An arginine on a β-strand stands out in this site, a positive charge among serines, small hydrophobic side chains and aromatic rings. It belongs to the target, an orphan protein from Morganellaceae, of which the sequence here may be one domain. The binder is a 91-residue minibinder.

Target sequence: MSISKEQWEKIEGDLKGYFASVDFQYKDTEVSVRRVSSGEGKTVLAVYLDSQIYTGWGRINGEDFNPLVELFWTKRQKSLYSPTKVKKLEKIWGKRRAKKEIPNLHDKFTWYEPWFSKASVLIRQFKRVKELTLKVDNEGDLL

Starting binder: MSEEEIKEKVKKVLKELAKKMEGVYDEVLKEKNPDGTPMYESKEEIKKDFVQYGKAFNLKPSDAVRKFLKKQDLTEEEMMMVMDEYKKELQ

The two are predicted to dock like this:
Amino acid sequence: MSISKEQWEKIEGDLKGYFASVDFQYKDTEVSVRRVSSGEGKTVLAVYLDSQIYTGWGRINGEDFNPLVELFWTKRQKSLYSPTKVKKLEKIWGKRRAKKEIPNLHDKFTWYEPWFSKASVLIRQFKRVKELTLKVDNEGDLL
Amino acid sequence: MSEEEIKEKVKKVLKELAKKMEGVYDEVLKEKNPDGTPMYESKEEIKKDFVQYGKAFNLKPSDAVRKFLKKQDLTEEEMMMVMDEYKKELQ
């Protein structure tokens, strides 16, 4: 049931191709990876859950948040305040007062996106997921 | 194969693909959201989702094209040509 080293090597080879197509199963959810155009002759890998992508799935505080994206999508973060702004305020007020005046000074805004730029990054993340299985045909080949 | 022979091959496959895909859109049009509401209101919405720079939110049209093209004895370059031309026709 777990995905073997040899299977991960076959997956990586497929994901580097223009027509990459790999399907996994996670519990009741099919997880599908495809290479798609990202504009200007560039491509990225996209991760579909049950054949769909809804961008609202990646909004952690949104009504449509889907916790599966924490396993299968790319985590993105952006600091609430720029490093330059943080440094400026800490110089003016000192670190203790800056934090007291702006308690979220060092907080980050986090969301998830369905796209991976590199197959190796996707595979490293997916390897950590327990109960992930690979969909193959009767010969053991990728579908 | 000459450039003209390649273009004619692509044109023939494109015509067959377009016919097949209308049936695919008919089936996708039947899909429902989890709450039972229609996922799409028209084939035009499905086609619009499909052509947006290959970042389609529904996987089924692109998978249908991929599966069709793999059966057509095409090189990868020829498959890319057919895909590009088909998407242009939808716009």
């Amino acid at each position: 049931m777990s995905i073997s080293k040899e299977q991960w090597e076959k997956i990586e080879g497929d994901l580097k191709g223009y027509f990459a197509s790999v399907d996994f199963q996670y519990k009741d959810t099919e997880v599908s990876v495809r290479r798609v155009s990202s504009g200007e002759g560039k491509t990225v890998l996209a991760v579909y859950l049950d054949s769909q992508i809804y961008t609202g799935w990646g909004r952690i505080n949104g009504e449509d948040f889907n916790p599966l994206v924490e396993l299968f999508w790319t985590k993105r973060q952006k600091s609430l305040y720029s490093p330059t702004k943080v440094k400026k305020l800490e110089k003016i007020w000192g670190k203790r007062r800056a934090k007291k005046e702006i308690p979220n000074l060092h907080d980050k805004f986090t969301w998830y996106e369905p796209w991976f730029s590199k197959a190796s990054v996707l595979i490293r993340q997916f390897k950590r997921v327990k109960e992930l299985t690979l969909k193959v045909d009767n010969e053991g080949d990728l579908l | 194969m000459s450039e003209e022979e390649i273009k004619e091959k692509v044109k023939k496959v494109l015509k067959e693909l377009a016919k097949k895909m209308e049936g695919v859109y008919d089936e996708v049009l039947k899909e429902k959201n989890p709450d039972g509401t229609p996922m799409y209101e028209s084939k035009e919405e499905i086609k619009k989702d499909f052509v947006q720079y290959g970042k389609a939110f529904n996987l089924k049209p692109s998978d249908a094209v991929r599966k069709f093209l793999k059966k057509q004895d095409l090189t990868e370059e020829e498959m890319m040509m057919v895909m590009d031309e088909y998407k242009k026709e939808l716009q």

All structures and binding outcomes here are computed predictions, with nothing measured in an assay.

In the starting model that arginine, Arg34, forms a salt bridge with binder Asp63 and lies against binder Leu59, both in helix 3. The preceding binder loop hydrogen-bonds through its backbone to target Tyr48 and Ile53, while helix 4 rests on target Tyr18 and Phe19. Each trial makes one substitution in the reference, meaning the best binder so far.

## Trial 1: N33D

Asn33, in a binder loop, hydrogen-bonds to target Tyr54. Following N33D, the binder is predicted to bind about as tightly as the reference, which stays in place. Asp33 only grazes Tyr54, while binder Leu69 gains contact with target Phe19. The original hydrogen bond seems dispensable, or its loss is offset.

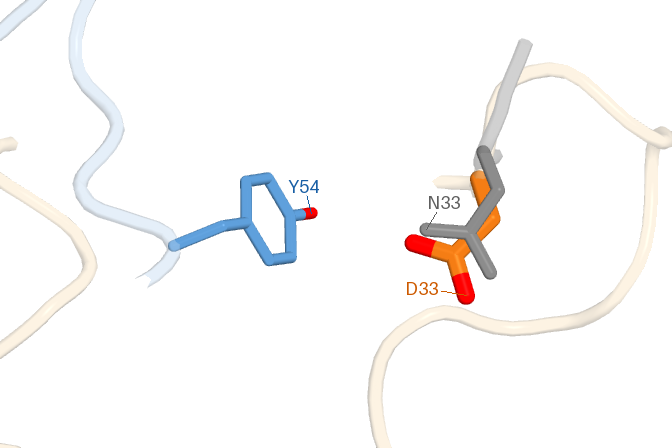
N33D beside target Tyr54, with the old side chain in gray, the new one in orange and target residues in blue. In every panel, a dashed line is a polar contact in that particular model; the text follows the consensus of the predictions, so the two can differ.

## Trial 2: S62V

Ser62, in binder helix 3, has no lasting contact with the target. For this binder, S62V helps predicted binding, and the variant becomes the reference.

Val62 settles against target Arg34 and Val36. Binder Arg66, Leu69 and Lys70 gain contact with target Phe19 as Glu76 and Met80 lose it, and Arg66 gives up a hydrogen bond to target Ser21. Valine probably suits the nonpolar surface of Val36 and the arginine's carbon chain better than a hydroxyl does.

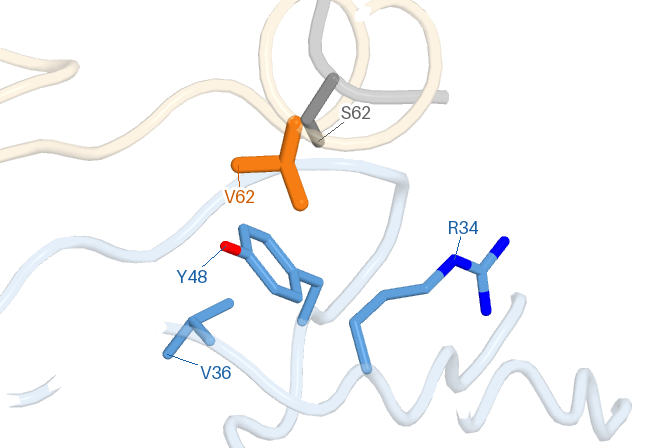
S62V with target Arg34, Val36 and Tyr48.

## Trial 3: E31Q

Binder loop residue Glu31 just brushes target Gln52. E31Q renders the binder neither more nor less potent in predicted binding and is set aside. Gln31 makes the same glancing contact, and binder Tyr53 leaves target Ser38. Charge appears to matter little at this peripheral position.

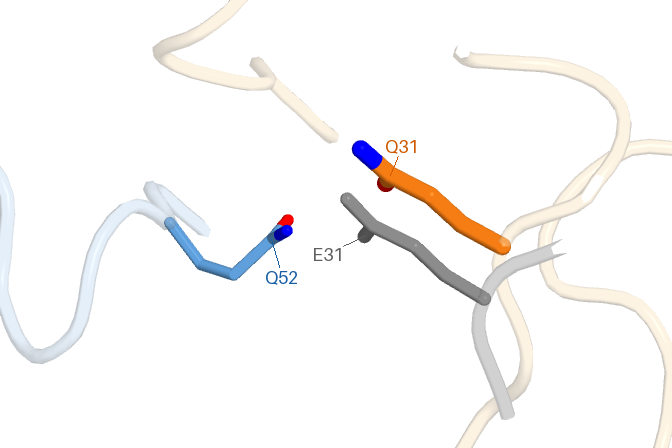
E31Q with target Gln52.

## Trial 4: P61Q

Pro61 sits early in binder helix 3, without a steady target partner. As far as predicted binding goes, P61Q is detrimental, so proline stays.

Gln61 finds no partner either. Binder Tyr53 leaves target Ser38, but that also happens with the neutral E31Q, so the contacts do not explain the decline. Proline's restricted backbone may help shape this end of the helix.

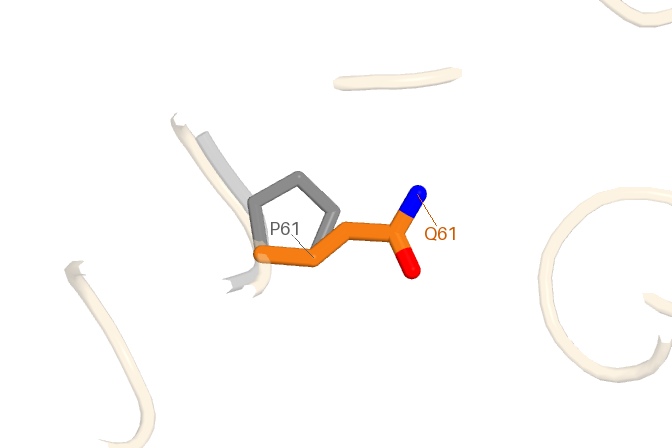
P61Q, with no target residue near enough to draw.

## Trial 5: E76R

Glu76, in binder helix 4, lies against target Tyr18. E76R on the binder: computed binding flat against the reference, which is retained. Arg76 holds no stable target contact, while binder Arg66 recovers its hydrogen bond to target Ser21. These changes may be minor or may cancel.

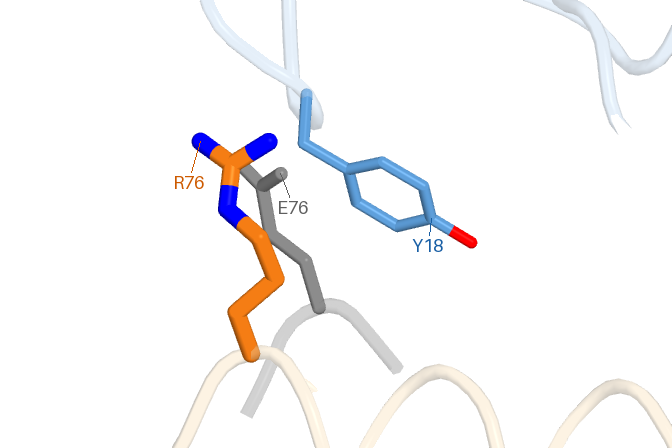
E76R with target Tyr18.

## Trial 6: D63L

Asp63, in binder helix 3, makes the salt bridge to target Arg34. Following D63L, the binder is expected to bind far less tightly, and the substitution is discarded.

The variant cannot be placed reliably on the target, so its contacts are unknown. Leucine is near aspartate in size but uncharged, and the likely cost is leaving Arg34 without its countercharge, close to the binder's own positive Arg66.

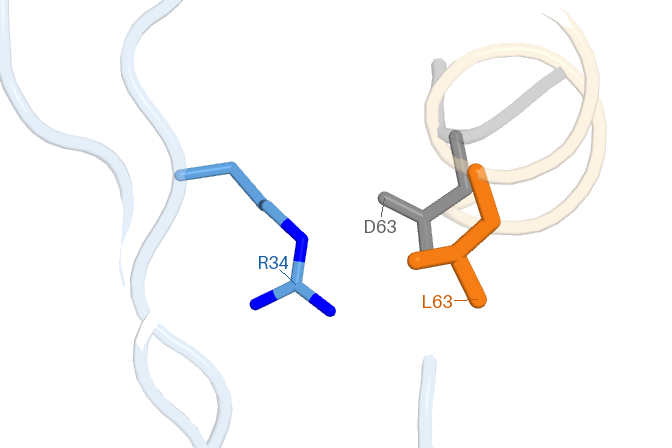
D63L with target Arg34.

## Trial 7: K55Y

In the reference, binder loop residue Lys55 hydrogen-bonds through its backbone to target Thr55. For this binder, K55Y helps modelled binding, and it joins S62V in the reference.

Tyr55 trades those bonds for packing against target Val36 and Ala46, and binder Tyr53 loses contact with target Ser38. An uncharged residue plausibly fits this nonpolar patch better than lysine, though this trial cannot separate adding a ring from removing a charge.

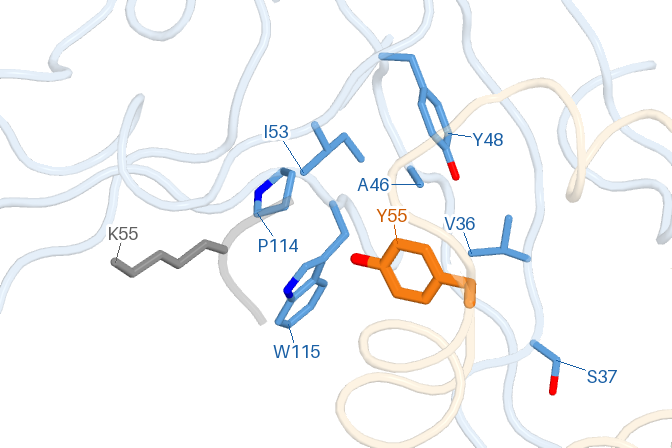
K55Y, with the old binder laid onto the new pose, among target Val36, Ser37, Ala46, Tyr48, Ile53, Pro114 and Trp115.

## Trial 8: A56F

Next along the binder loop, Ala56 makes a backbone hydrogen bond to target Tyr48. A56F renders the binder more potent in predicted binding and is carried forward with S62V and K55Y.

Phe56 keeps that bond and adds no steady target contact of its own, but binder Val62 now reaches Tyr48. The benefit may be indirect, with the larger side chain adjusting how the loop and helix 3 sit.

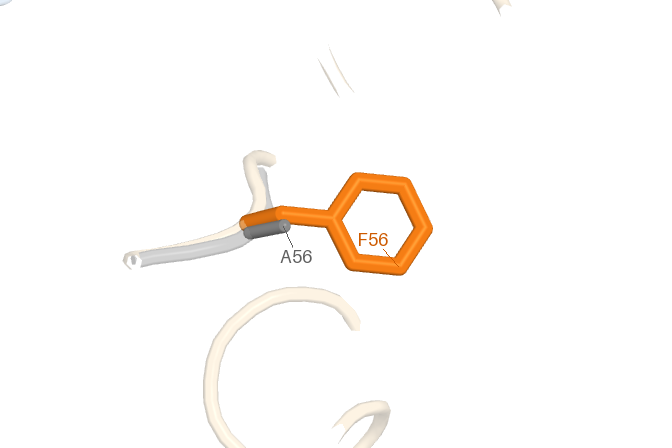
A56F, with no target residue near enough to draw.

## Trial 9: M80K

Met80, in binder helix 4, touches target Tyr18 and Gly41. As far as computed binding goes, M80K is neutral and is not kept. Lys80 preserves both contacts and hydrogen-bonds to the Gly41 backbone, while binder Asn58 meets target Gln52. Lysine's carbon chain probably stands in for methionine, and the new bond may do little more than replace one to water.

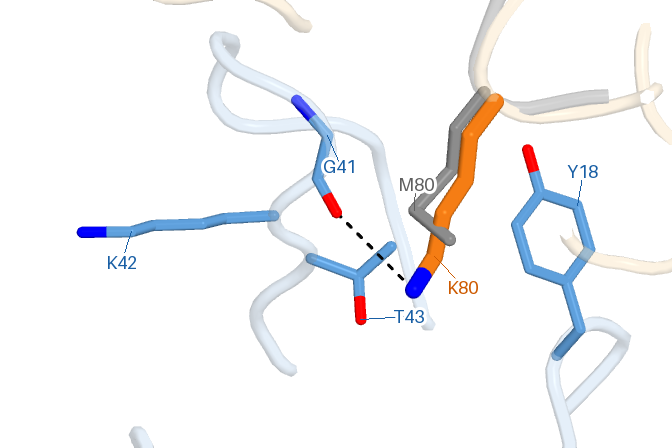
M80K with target Tyr18, Gly41, Lys42 and Thr43.

## Trial 10: M79A

Met79, also in binder helix 4, rests on target Tyr18 and Phe19. M79A on the binder: predicted binding flat, reference unchanged. Ala79 reaches only Tyr18, and binder Asp84 loses its hydrogen bond to the backbone of target Gly41. Neither lost contact appears to bear much load.

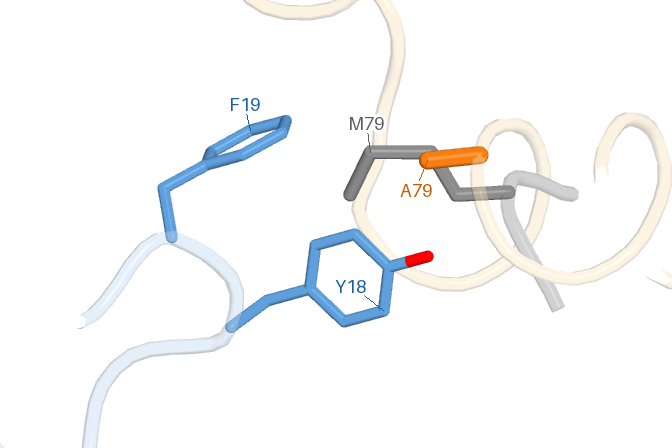
M79A with target Tyr18 and Phe19.

## Trial 11: R66N

Arg66, in binder helix 3, contacts target Phe19 and Ser21 and sits near the like charge of target Arg34. Following R66N, the binder is predicted to bind about as tightly as the reference, so arginine stays. Asn66 retains only the Phe19 contact. Relief of repulsion may balance the lost packing, or both may be small.

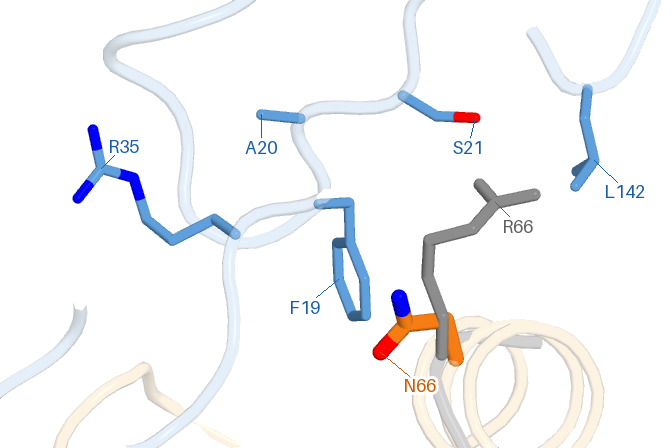
R66N with target Phe19, Ala20, Ser21, Arg35 and Leu142.

## Trial 12: Y55S

Binder loop residue Tyr55 covers target Val36 and Ala46. For this binder, Y55S is binding-neutral in the prediction, and the reference keeps tyrosine.

Ser55 still touches Val36, while binder Tyr53 and Phe57 gain contact with target Trp115. The earlier benefit of K55Y may therefore owe more to removing lysine than to adding a ring, although the new Trp115 contacts could be compensating.

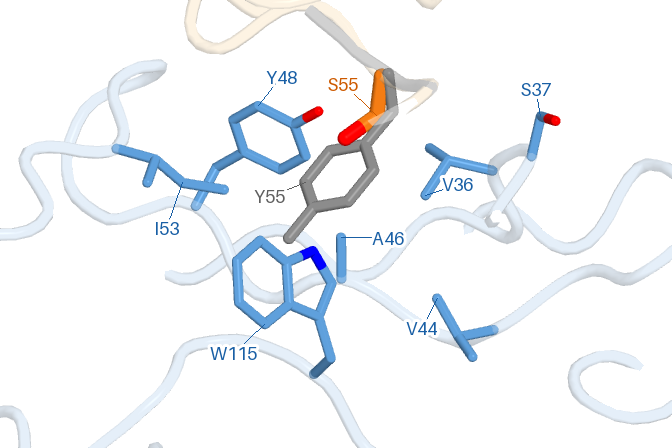
Y55S with target Val36, Ser37, Val44, Ala46, Tyr48, Ile53 and Trp115.

## Trial 13: R66S

R66S puts a small polar residue where binder Arg66 spans target Phe19 and Ser21, near Arg34. It leaves the binder neither more nor less potent in computed binding and is not adopted. Ser66 touches Phe19 alone, as asparagine does, suggesting that a long side chain is unnecessary here.

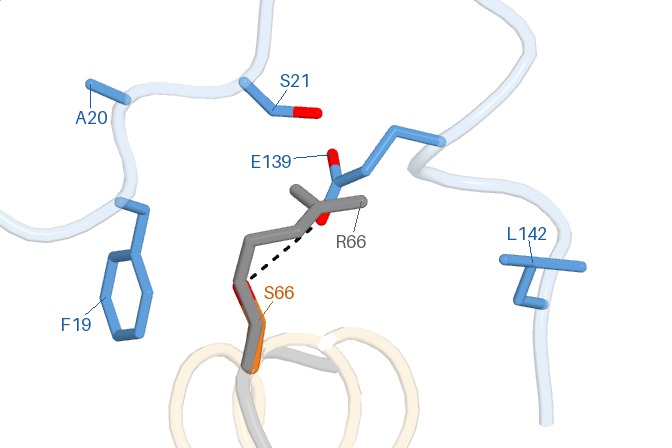
R66S with target Phe19, Ala20, Ser21, Glu139 and Leu142.

## Trial 14: R66I

R66I replaces the same binder arginine, on target Phe19 and Ser21, with a branched hydrophobic residue. As far as predicted binding goes, it is neutral, and the reference stands. Ile66 also keeps only Phe19. All the residues tried here reach that ring, which may explain their similar outcomes.

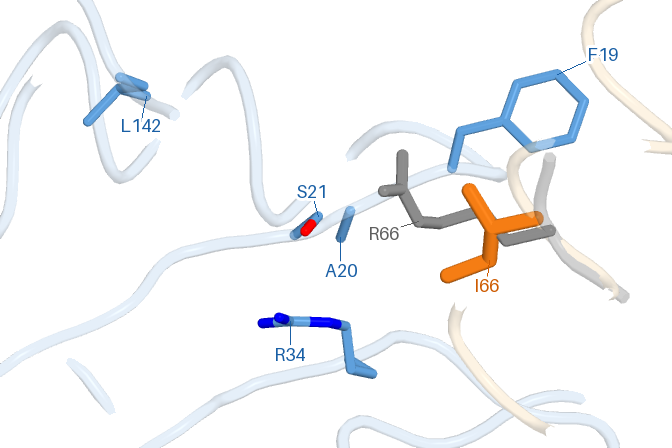
R66I with target Phe19, Ala20, Ser21, Arg34 and Leu142.

## Trial 15: L59T

Leu59, in binder helix 3, nestles among target Arg34, Tyr48 and Ser51 and shares a backbone hydrogen bond with Ser51. L59T on the binder: predicted binding far down against the reference, so leucine stays.

Thr59 keeps the backbone bond and touches Tyr48 and Ser51, but no longer reaches Arg34. Binder Val62 loses Tyr48 and binder Asp84 loses its bond to target Gly41, while binder Asn58 gains target Gln52. The shorter, more polar threonine probably underfills this space and loosens the surrounding packing.

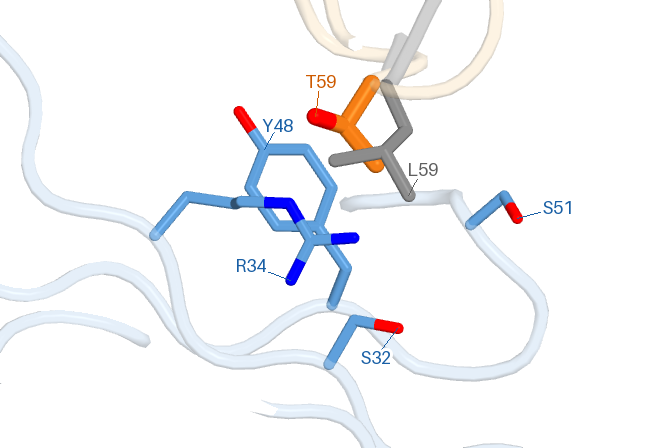
L59T with target Ser32, Arg34, Tyr48 and Ser51.

## Trial 16: K87G

Lys87, late in binder helix 4, has no persistent target contact. Following K87G, the binder is expected to bind about as tightly as the reference, which is kept. Gly87 makes no steady contact either. Glycine tends to weaken helices, but that seems to matter little so near the chain's end.

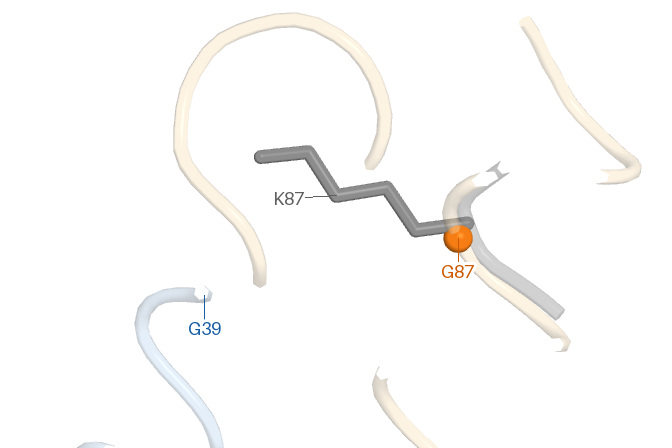
K87G with target Gly39.

## The resulting design

The best design carries S62V, K55Y and A56F. Its predicted binding is far better than that of the starting binder, and its interface is modelled with confidence.

Final binder: MSEEEIKEKVKKVLKELAKKMEGVYDEVLKEKNPDGTPMYESKEEIKKDFVQYGYFFNLKPVDAVRKFLKKQDLTEEEMMMVMDEYKKELQ

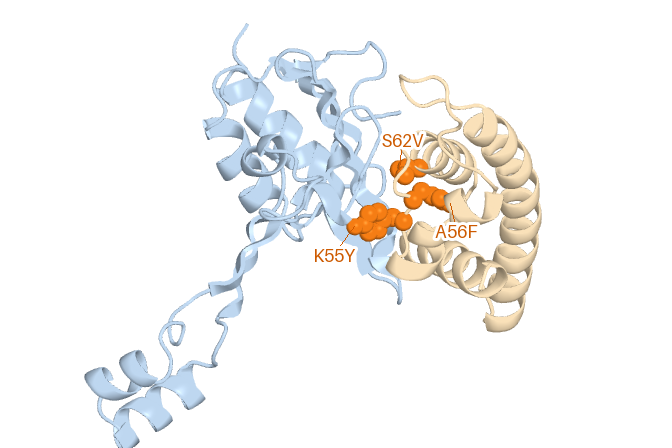
The whole final complex, with the target in pale blue, the binder in pale orange and the side chains that differ from the start as orange spheres.

The predictions favor a binder built around target Arg34: an aspartate at binder position 63 to pair with its charge, and leucine at 59 and valine at 62 to pack against it and target Tyr48. In the preceding binder loop they favor an uncharged residue at 55, either tyrosine or serine, and phenylalanine over alanine at 56. The backbone at binder positions 56, 57 and 59 holds hydrogen bonds to target Tyr48, Ile53 and Ser51, respectively.

The binder surface facing target Tyr18 and Phe19 is more permissive, with positions 66, 76, 79 and 80 each tolerating the single substitutions tried, as do 31, 33 and 87 elsewhere. The predictions argue against replacing binder Pro61 with glutamine and, most strongly, against exchanging the acid at 63 for a hydrophobic residue or the leucine at 59 for a shorter, polar one.